The target is a Peptidase A2 domain-containing protein from the Patescibacteria group.

Target sequence: MPVTFPFKKEKSAIFGVIQRPIAEVLFQHTEKDLWQPITMLVDTGADYTLLPKFLASVLGVKLVKEVRVIVTKGVGGQSRVFLLKKAVRVKIGDFTRQIPVGFLDNNFIPPLLGRQAFLETFKVTFDRFTVTFE

Starting minibinder sequence: SASDAVDRLAAALARAERRGSAGDRDAEYLSILREILRLAKPDDKRAVAYRVATLARRHPGAPIMRRLAERSKGQPGDFTFEELREFVREHQ

In silico complex, binder last:
């Protein structure tokens, strides 16, 4: 079944009110029998799903032995990414996927829903401030 | 731990919904929230606040959770531990 999310209105210092494509994605906790909902920005520019670092503990992820550390360059300089060695099981609506997940060493980004093993496996439709996955 | 107390809050909310008594348990939820505030260590505070804000948004049948969700208007990641502390203080 297709699943649809309305965009989220947010204040912007530059543009007043903006509307951002978001999706609620359930992440399987590593230790508990728990599906953690995380509201994410749908980001076609992101190669892979990227979470702020503080969400690692929310998902039961240890950022020592379960990760590879990589360094990325962006417009603001270099940042560390703790890339999980194992794919994470996620749900969106009735769909289940196993996706690569990185944790950015910066807690001030929104959770970003990226292409690898996720967006690229759906028909993703942006239509009049809604986003649909099918 | 504070994480265990958040788990207890989640369980209490789910149990009340199964029994159809979600509106009657605010005192229990507030007691657990006070325990969360007492147990949280500095490194846990943001994650704890995030989980509590998430629970509040998912359980609007409990009046105290609905009020907490209103206080935490943005994304759960924008809700701070200090805002949680202030909320609990305002509700005794």
């Amino acid at each position: 079944m297709p699943v649809t999310f309305p965009f989220k209105k947010e204040k912007s210092a530059i543009f007043g009110v903006i509307q951002r494509p978001i999706a609620e994605v359930l992440f399987q906790h590593t230790e508990k029998d728990l599906w953690q909902p995380i509201t994410m920005l749908v980001d076609t520019g992101a190669d892979y799903t990227l979470l702020p670092k503080f969400l690692a503990s929310v998902l039961g992820v240890k950022l020592v032995k379960e990760v590879r550390v990589i360094v990325t360059k962006g417009v603001g300089g270099q940042s560390r990414v703790f890339l999980l060695k194992k794919a994470v099981r996620v749900k969106i609506g009735d769909f289940t996927r196993q996706i690569p997940v990185g944790f950015l060493d910066n807690n001030f980004i929104p959770p970003l829903l990226g292409r690898q093993a996720f967006l690229e496996t759906f028909k993703v439709t942006f239509d009049r401030f809604t986003v649909t996955f099918e | 731990s504070a994480s265990d107390a958040v788990d207890r809050l989640a369980a209490a909310l789910a149990r009340a919904e199964r029994r159809g008594s979600a509106g009657d348990r605010d005192a229990e939820y507030l007691s657990i929230l006070r325990e969360i505030l007492r147990l949280a260590k500095p490194d846990d505070k943001r994650a704890v606040a995030y989980r509590v804000a998430t629970l509040a948004r998912r359980h609007p049948g409990a009046p105290i959770m609905r009020r907490l969700a209103e206080r935490s208007k943005g994304q759960p990641g924008d809700f701070t531990f200090e805002e949680l502390r202030e909320f609990v203080r305002e509700h005794q």

All structures here are predicted, and each binding outcome is computed from them rather than measured.

Problem: What does A14R, in the binder's first helix, do?

Solution: Predicted binding is essentially unchanged. Neither alanine nor the much longer arginine makes a lasting contact with the target, and the starting design stays.

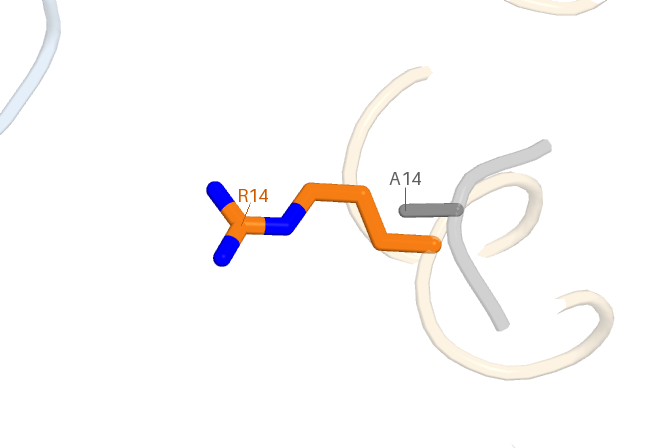
A14R, with the old side chain gray and the new one orange; target residues, blue in close-ups, are too distant to appear. These views use one predicted model apiece and draw its polar contacts as dashes; the text follows the consensus of the predictions, so the two can differ.

Problem: How does R46L, in the third helix, fare?

Solution: Predicted binding is improved, and the change is kept. Arginine lies against the target's F54 and hydrogen bonds to the backbone of its N107. Leucine gives up that bond but touches both residues, so a compact hydrophobic group probably suits this aromatic surface better than a charged one.

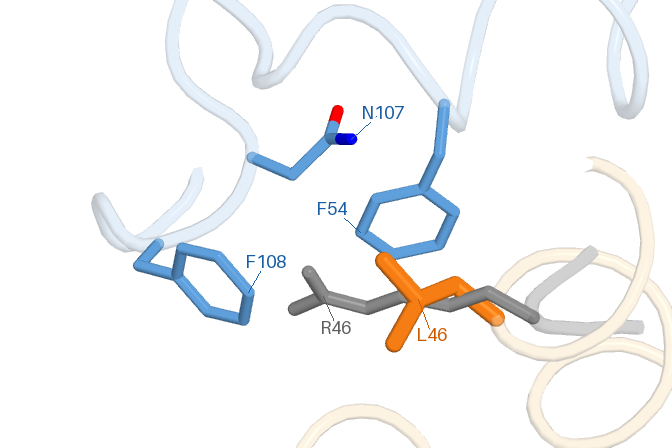
R46L beside target residues F54, N107 and F108.

Problem: What follows from A47F, one position along?

Solution: Predicted binding is greatly reduced. Alanine only grazes the target's F54, S57 and V58, and with phenylalanine the binder cannot be placed reliably. The gap may be too narrow for a ring, and alanine stays.

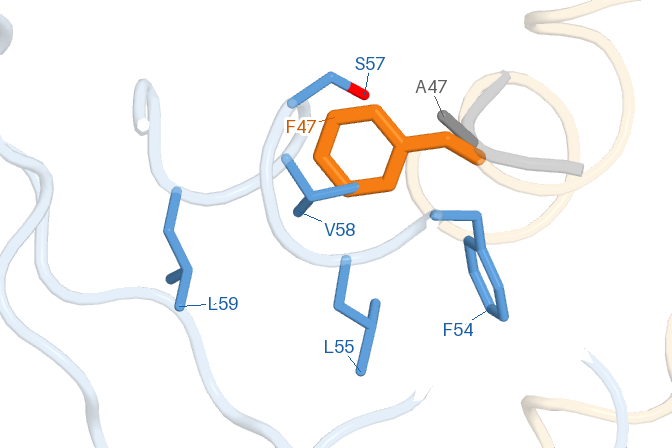
A47F laid onto the earlier pose, near target residues F54, S57 and V58.

Problem: How does A14R behave now that the binder carries L46?

Solution: Again predicted binding is about the same. Position 14 still holds no target residue, and although binder Q75 gains a hydrogen bond to target K8, the change is set aside.

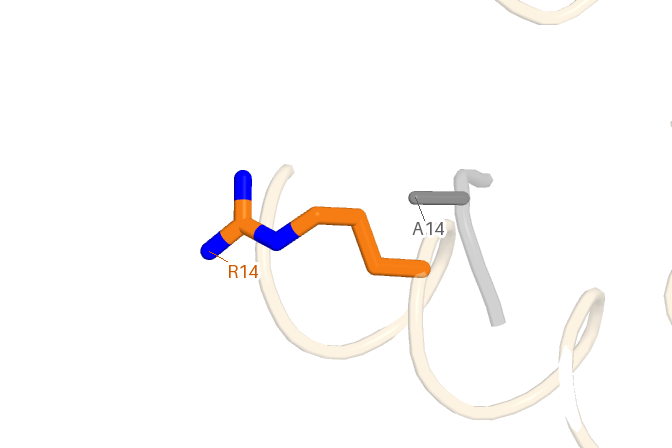
A14R, with no target residue near enough to draw.

Problem: What happens with L46K+R51L, both in the third helix?

Solution: This step sharply reduces predicted binding and is dropped. Beforehand, binder L46 meets target F54 and N107, while binder R51 rests on target V58, close to the positive K32. The variant has no dependable pose, and the two effects cannot be separated.

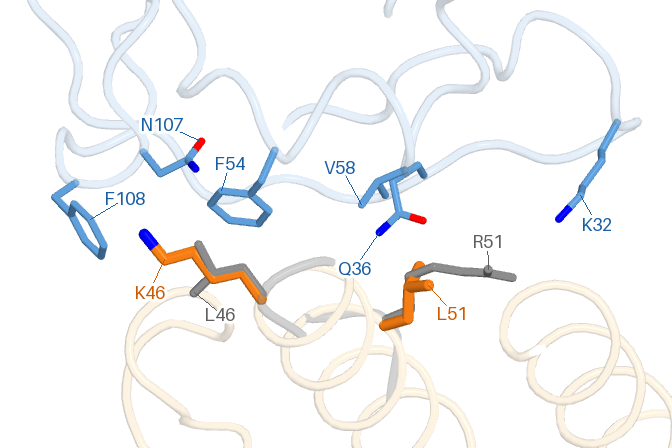
L46K+R51L laid onto the earlier pose, with target residues including K32, F54, V58 and N107.

Problem: What comes of Q75D, in a binder loop?

Solution: It improves predicted binding. Glutamine touches the target's K8 and T39, with a hydrogen bond to T39. Aspartate stays against T39 and forms a salt bridge with K8, a pairing of opposite charges that likely outweighs the lost bond. The best design so far now carries R46L+Q75D.

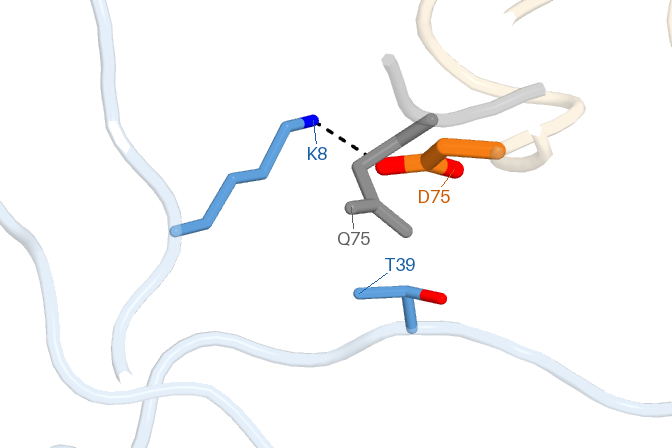
Q75D with target residues K8 and T39.

Problem: Where does D7W+A47W, in the first and third helices, lead?

Solution: Predicted binding is much reduced, so neither change is kept. Binder position 7 trades a salt bridge with target K32 for packing against K32 and L34, while W47 meets target S57. Binder R51 leaves the vicinity of target K32 and hydrogen bonds to Q36. The lost bridge, crowding at 47, or both could be responsible.

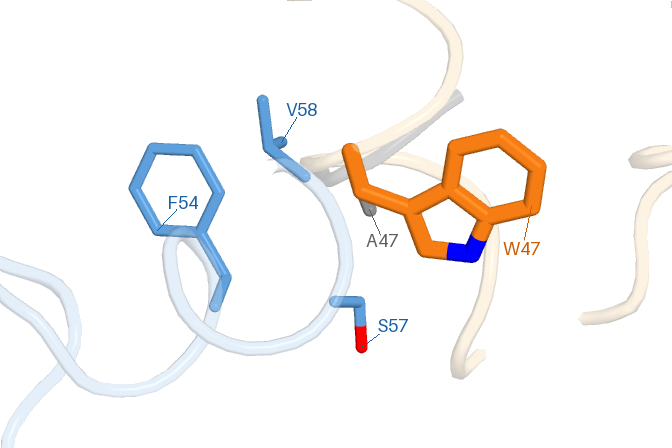
A47W with target residues F54, S57 and V58.

Problem: And what does A47W do alone?

Solution: It also reduces predicted binding greatly and is discarded. Alanine's light contact with target F54, S57 and V58 gives way to an uncertain placement of the whole binder. Together with A47F, this suggests that the binder passes too close to the target's helix here to admit an aromatic side chain.

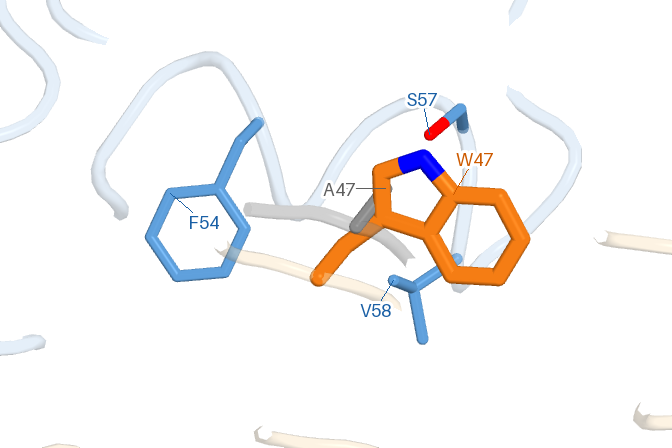
A47W beside the target's F54, S57 and V58.

Problem: What is the effect of A14R+R58Q, in the first and third helices?

Solution: Predicted binding is improved, and both changes join the best design so far. Binder R58 hydrogen bonds to the backbone of target W35, whereas glutamine merely brushes target P37. Position 14 still makes no stable contact. Since A14R was neutral twice, R58Q is the likelier cause, though it is not tested alone and the contacts do not explain the gain.

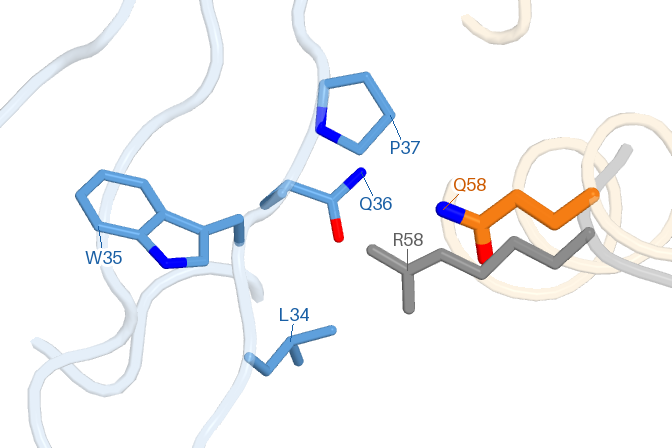
R58Q near target residues L34, W35, Q36 and P37.

Problem: How does the design respond to E28D+T54N, in the second and third helices?

Solution: Predicted binding is reduced, and the pair is dropped. Binder position 28 has no regular partner on the target in either form. At 54, asparagine keeps threonine's hydrogen bond to target Q36 but loses the packing against P37. Threonine's methyl group may matter there, although this step does not isolate it.

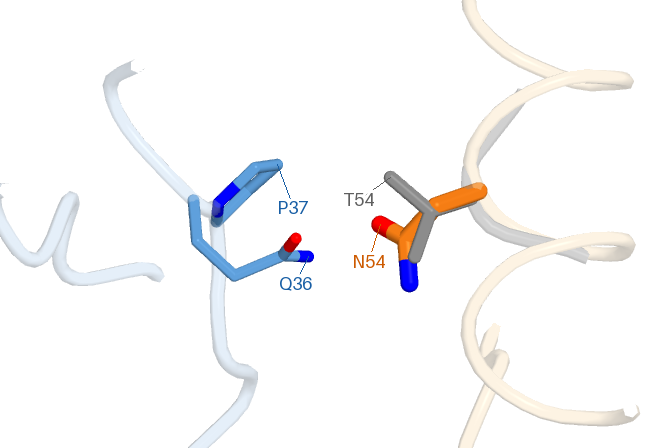
T54N with target residues Q36 and P37.

Problem: What about L46F+T54Y, both in the third helix?

Solution: The result is a large reduction in predicted binding, so neither is adopted. Binder L46 fits against target F54 and N107, and T54 against target Q36 and P37, but the variant settles into no trustworthy pose. Either new ring could be too bulky.

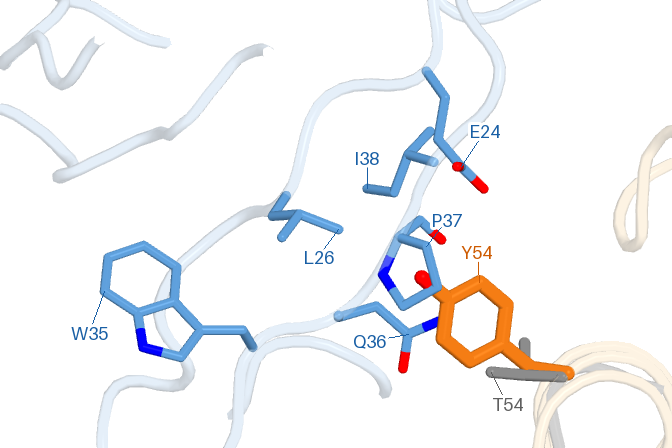
T54Y laid onto the earlier pose, with target residues including W35, Q36, P37 and I38.

Problem: What does L46V, exchanging one branched side chain for another, do?

Solution: Predicted binding is strongly reduced, and leucine stays. Valine still touches target F54 but no longer reaches N107. It is one carbon shorter and less favorable in a helix, and either property could contribute.

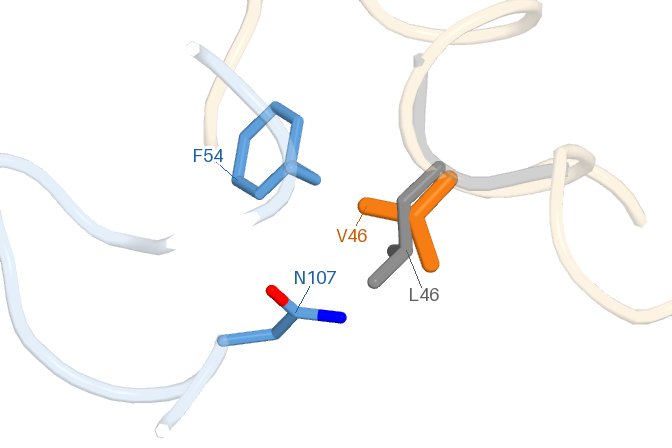
L46V with target residues F54 and N107.

Problem: How does Y50I+D78Y, in the third helix and a loop, turn out?

Solution: The pair greatly reduces predicted binding and is rejected. It removes both the binder ring that lies on target F54 and L55 and the aspartate that forms a salt bridge with target K8. No reliable complex emerges, and either loss might account for that.

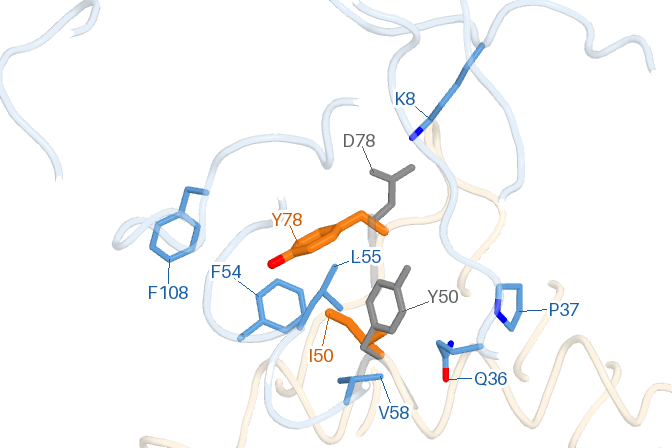
Y50I+D78Y laid onto the earlier pose, with target residues including K8, F54 and L55.

Problem: What results from R51I+D78S, in the same helix and loop?

Solution: Predicted binding is reduced by a wide margin. The binder sits differently, with position 51 moving from target V58 to F54, N107 and F108, while serine loses aspartate's salt bridge to target K8. The blame cannot be divided, and both changes are left behind.

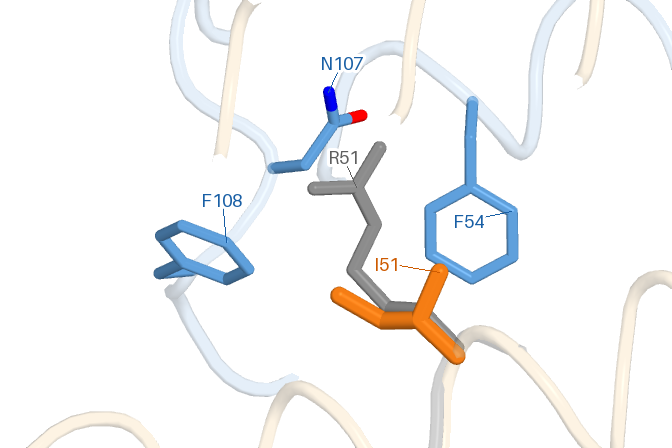
R51I, with the old binder laid onto the new pose, near target residues F54, N107 and F108.

Problem: What happens when Y50F removes a hydroxyl from the third helix?

Solution: Predicted binding holds roughly level. Phenylalanine keeps the contacts with target F54 and L55 and adds Q36 and V58, without clear benefit. The ring seems to matter more than the hydroxyl, and the best design so far retains tyrosine.

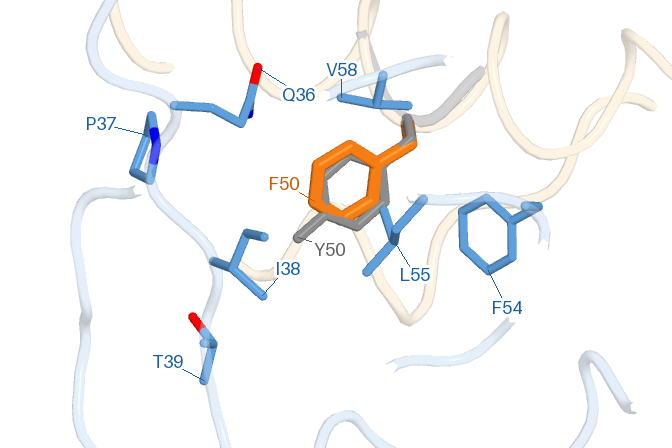
Y50F among target residues including Q36, F54, L55 and V58.

Problem: How does L46Y, in the same helix, compare?

Solution: Predicted binding is severely reduced, so leucine remains. Leucine nestles against target F54 and N107, whereas tyrosine leaves the binder's position uncertain. Because the long but flexible arginine was tolerated here, the trouble may be the ring's rigid width.

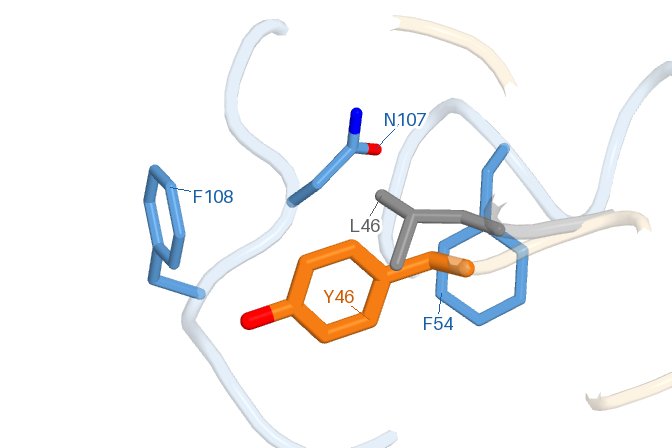
L46Y with target residues F54, N107 and F108.

Problem: What does R57Y, further along the third helix, bring?

Solution: It reduces predicted binding and is not kept. Arginine forms a salt bridge with target E24, while tyrosine finds no lasting partner. Leaving that acidic residue without its opposite charge is the likely cost.

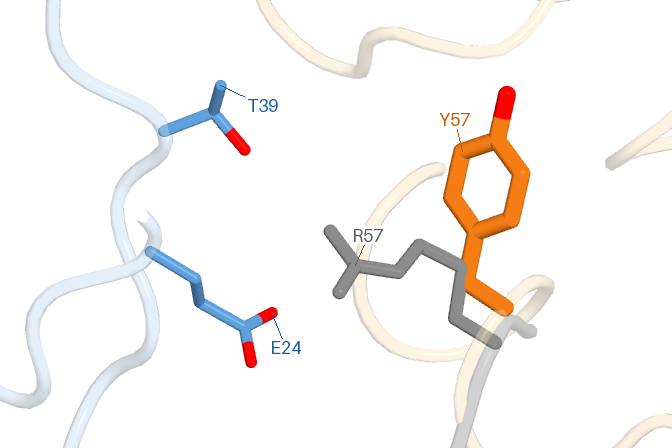
R57Y with target residues E24 and T39.

Problem: What follows when D75E lengthens a loop side chain?

Solution: Predicted binding is reduced, and aspartate stays. Glutamate still touches target K8 and T39 and hydrogen bonds to T39, much as glutamine did, but the salt bridge to K8 disappears. So does the one between binder R57 and target E24. The placement of the charge apparently matters as well as its sign.

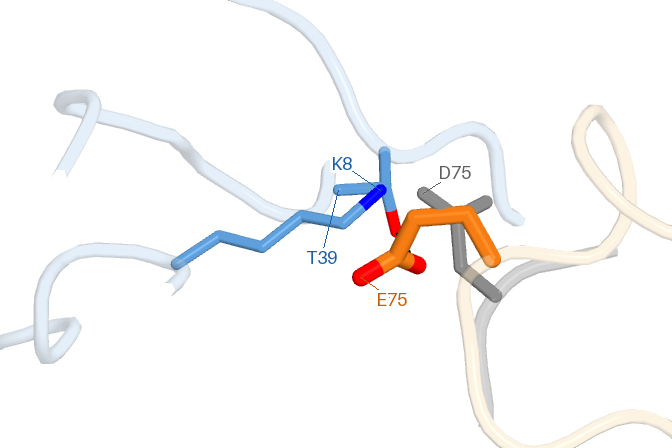
D75E with target residues K8 and T39.

Problem: What does R51A, in the third helix, do?

Solution: Predicted binding is greatly reduced, and arginine is retained. It rests on target V58, close to the like charge of K32. With alanine the binder adopts another pose, in which position 51 meets target F54. Arginine's long side chain may help set the orientation despite the possible repulsion.

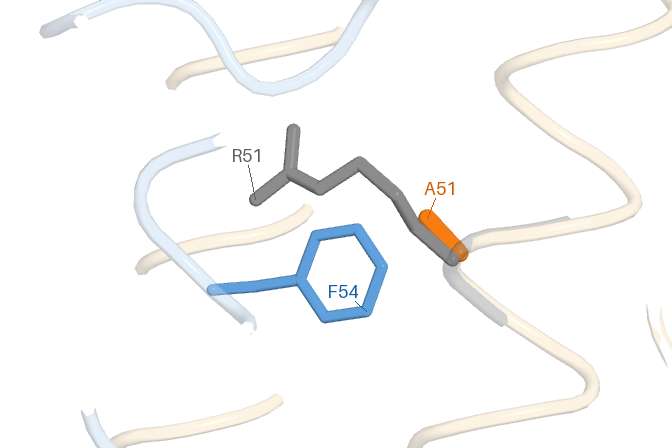
R51A, with the old binder laid onto the new pose, beside target residue F54.

The best design overall carries A14R+R46L+R58Q+Q75D. Its modelled interface is confident, and its predicted binding is greatly improved over the start.

Final sequence: SASDAVDRLAAALRRAERRGSAGDRDAEYLSILREILRLAKPDDKLAVAYRVATLARQHPGAPIMRRLAERSKGDPGDFTFEELREFVREHQ

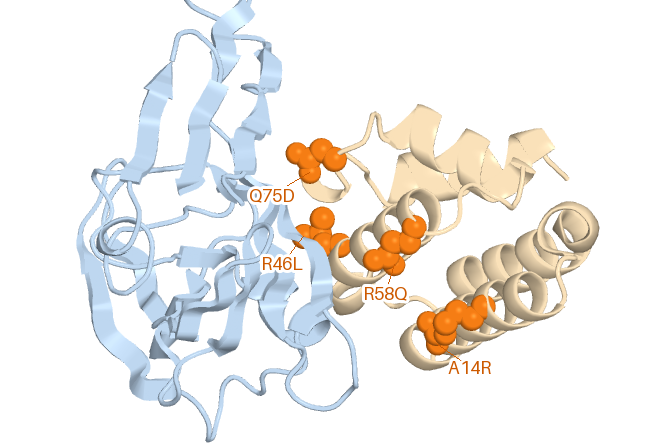
The final complex, with the target pale blue, the binder pale orange and the side chains that differ from the start as orange spheres.

The predictions favor a binder whose third helix fits closely against the target's hydrophobic F54, L55 and V58. On the binder, that means leucine at 46, a small alanine at 47, tyrosine or phenylalanine at 50, and arginine at 51. Threonine at 54 appears to suit target Q36 and P37, though the evidence comes only from paired changes.

Around this patch, the predictions favor opposite charges: binder R57 for target E24, and a short aspartate at 75 for target K8. Binder D78 and D7 also form salt bridges, with target K8 and K32 respectively, but neither is tested alone. The changes to avoid, on these predictions, are aromatic rings at binder positions 46 and 47, shortening 46 to valine or 51 to alanine, replacing R57 with tyrosine, and lengthening D75 to glutamate.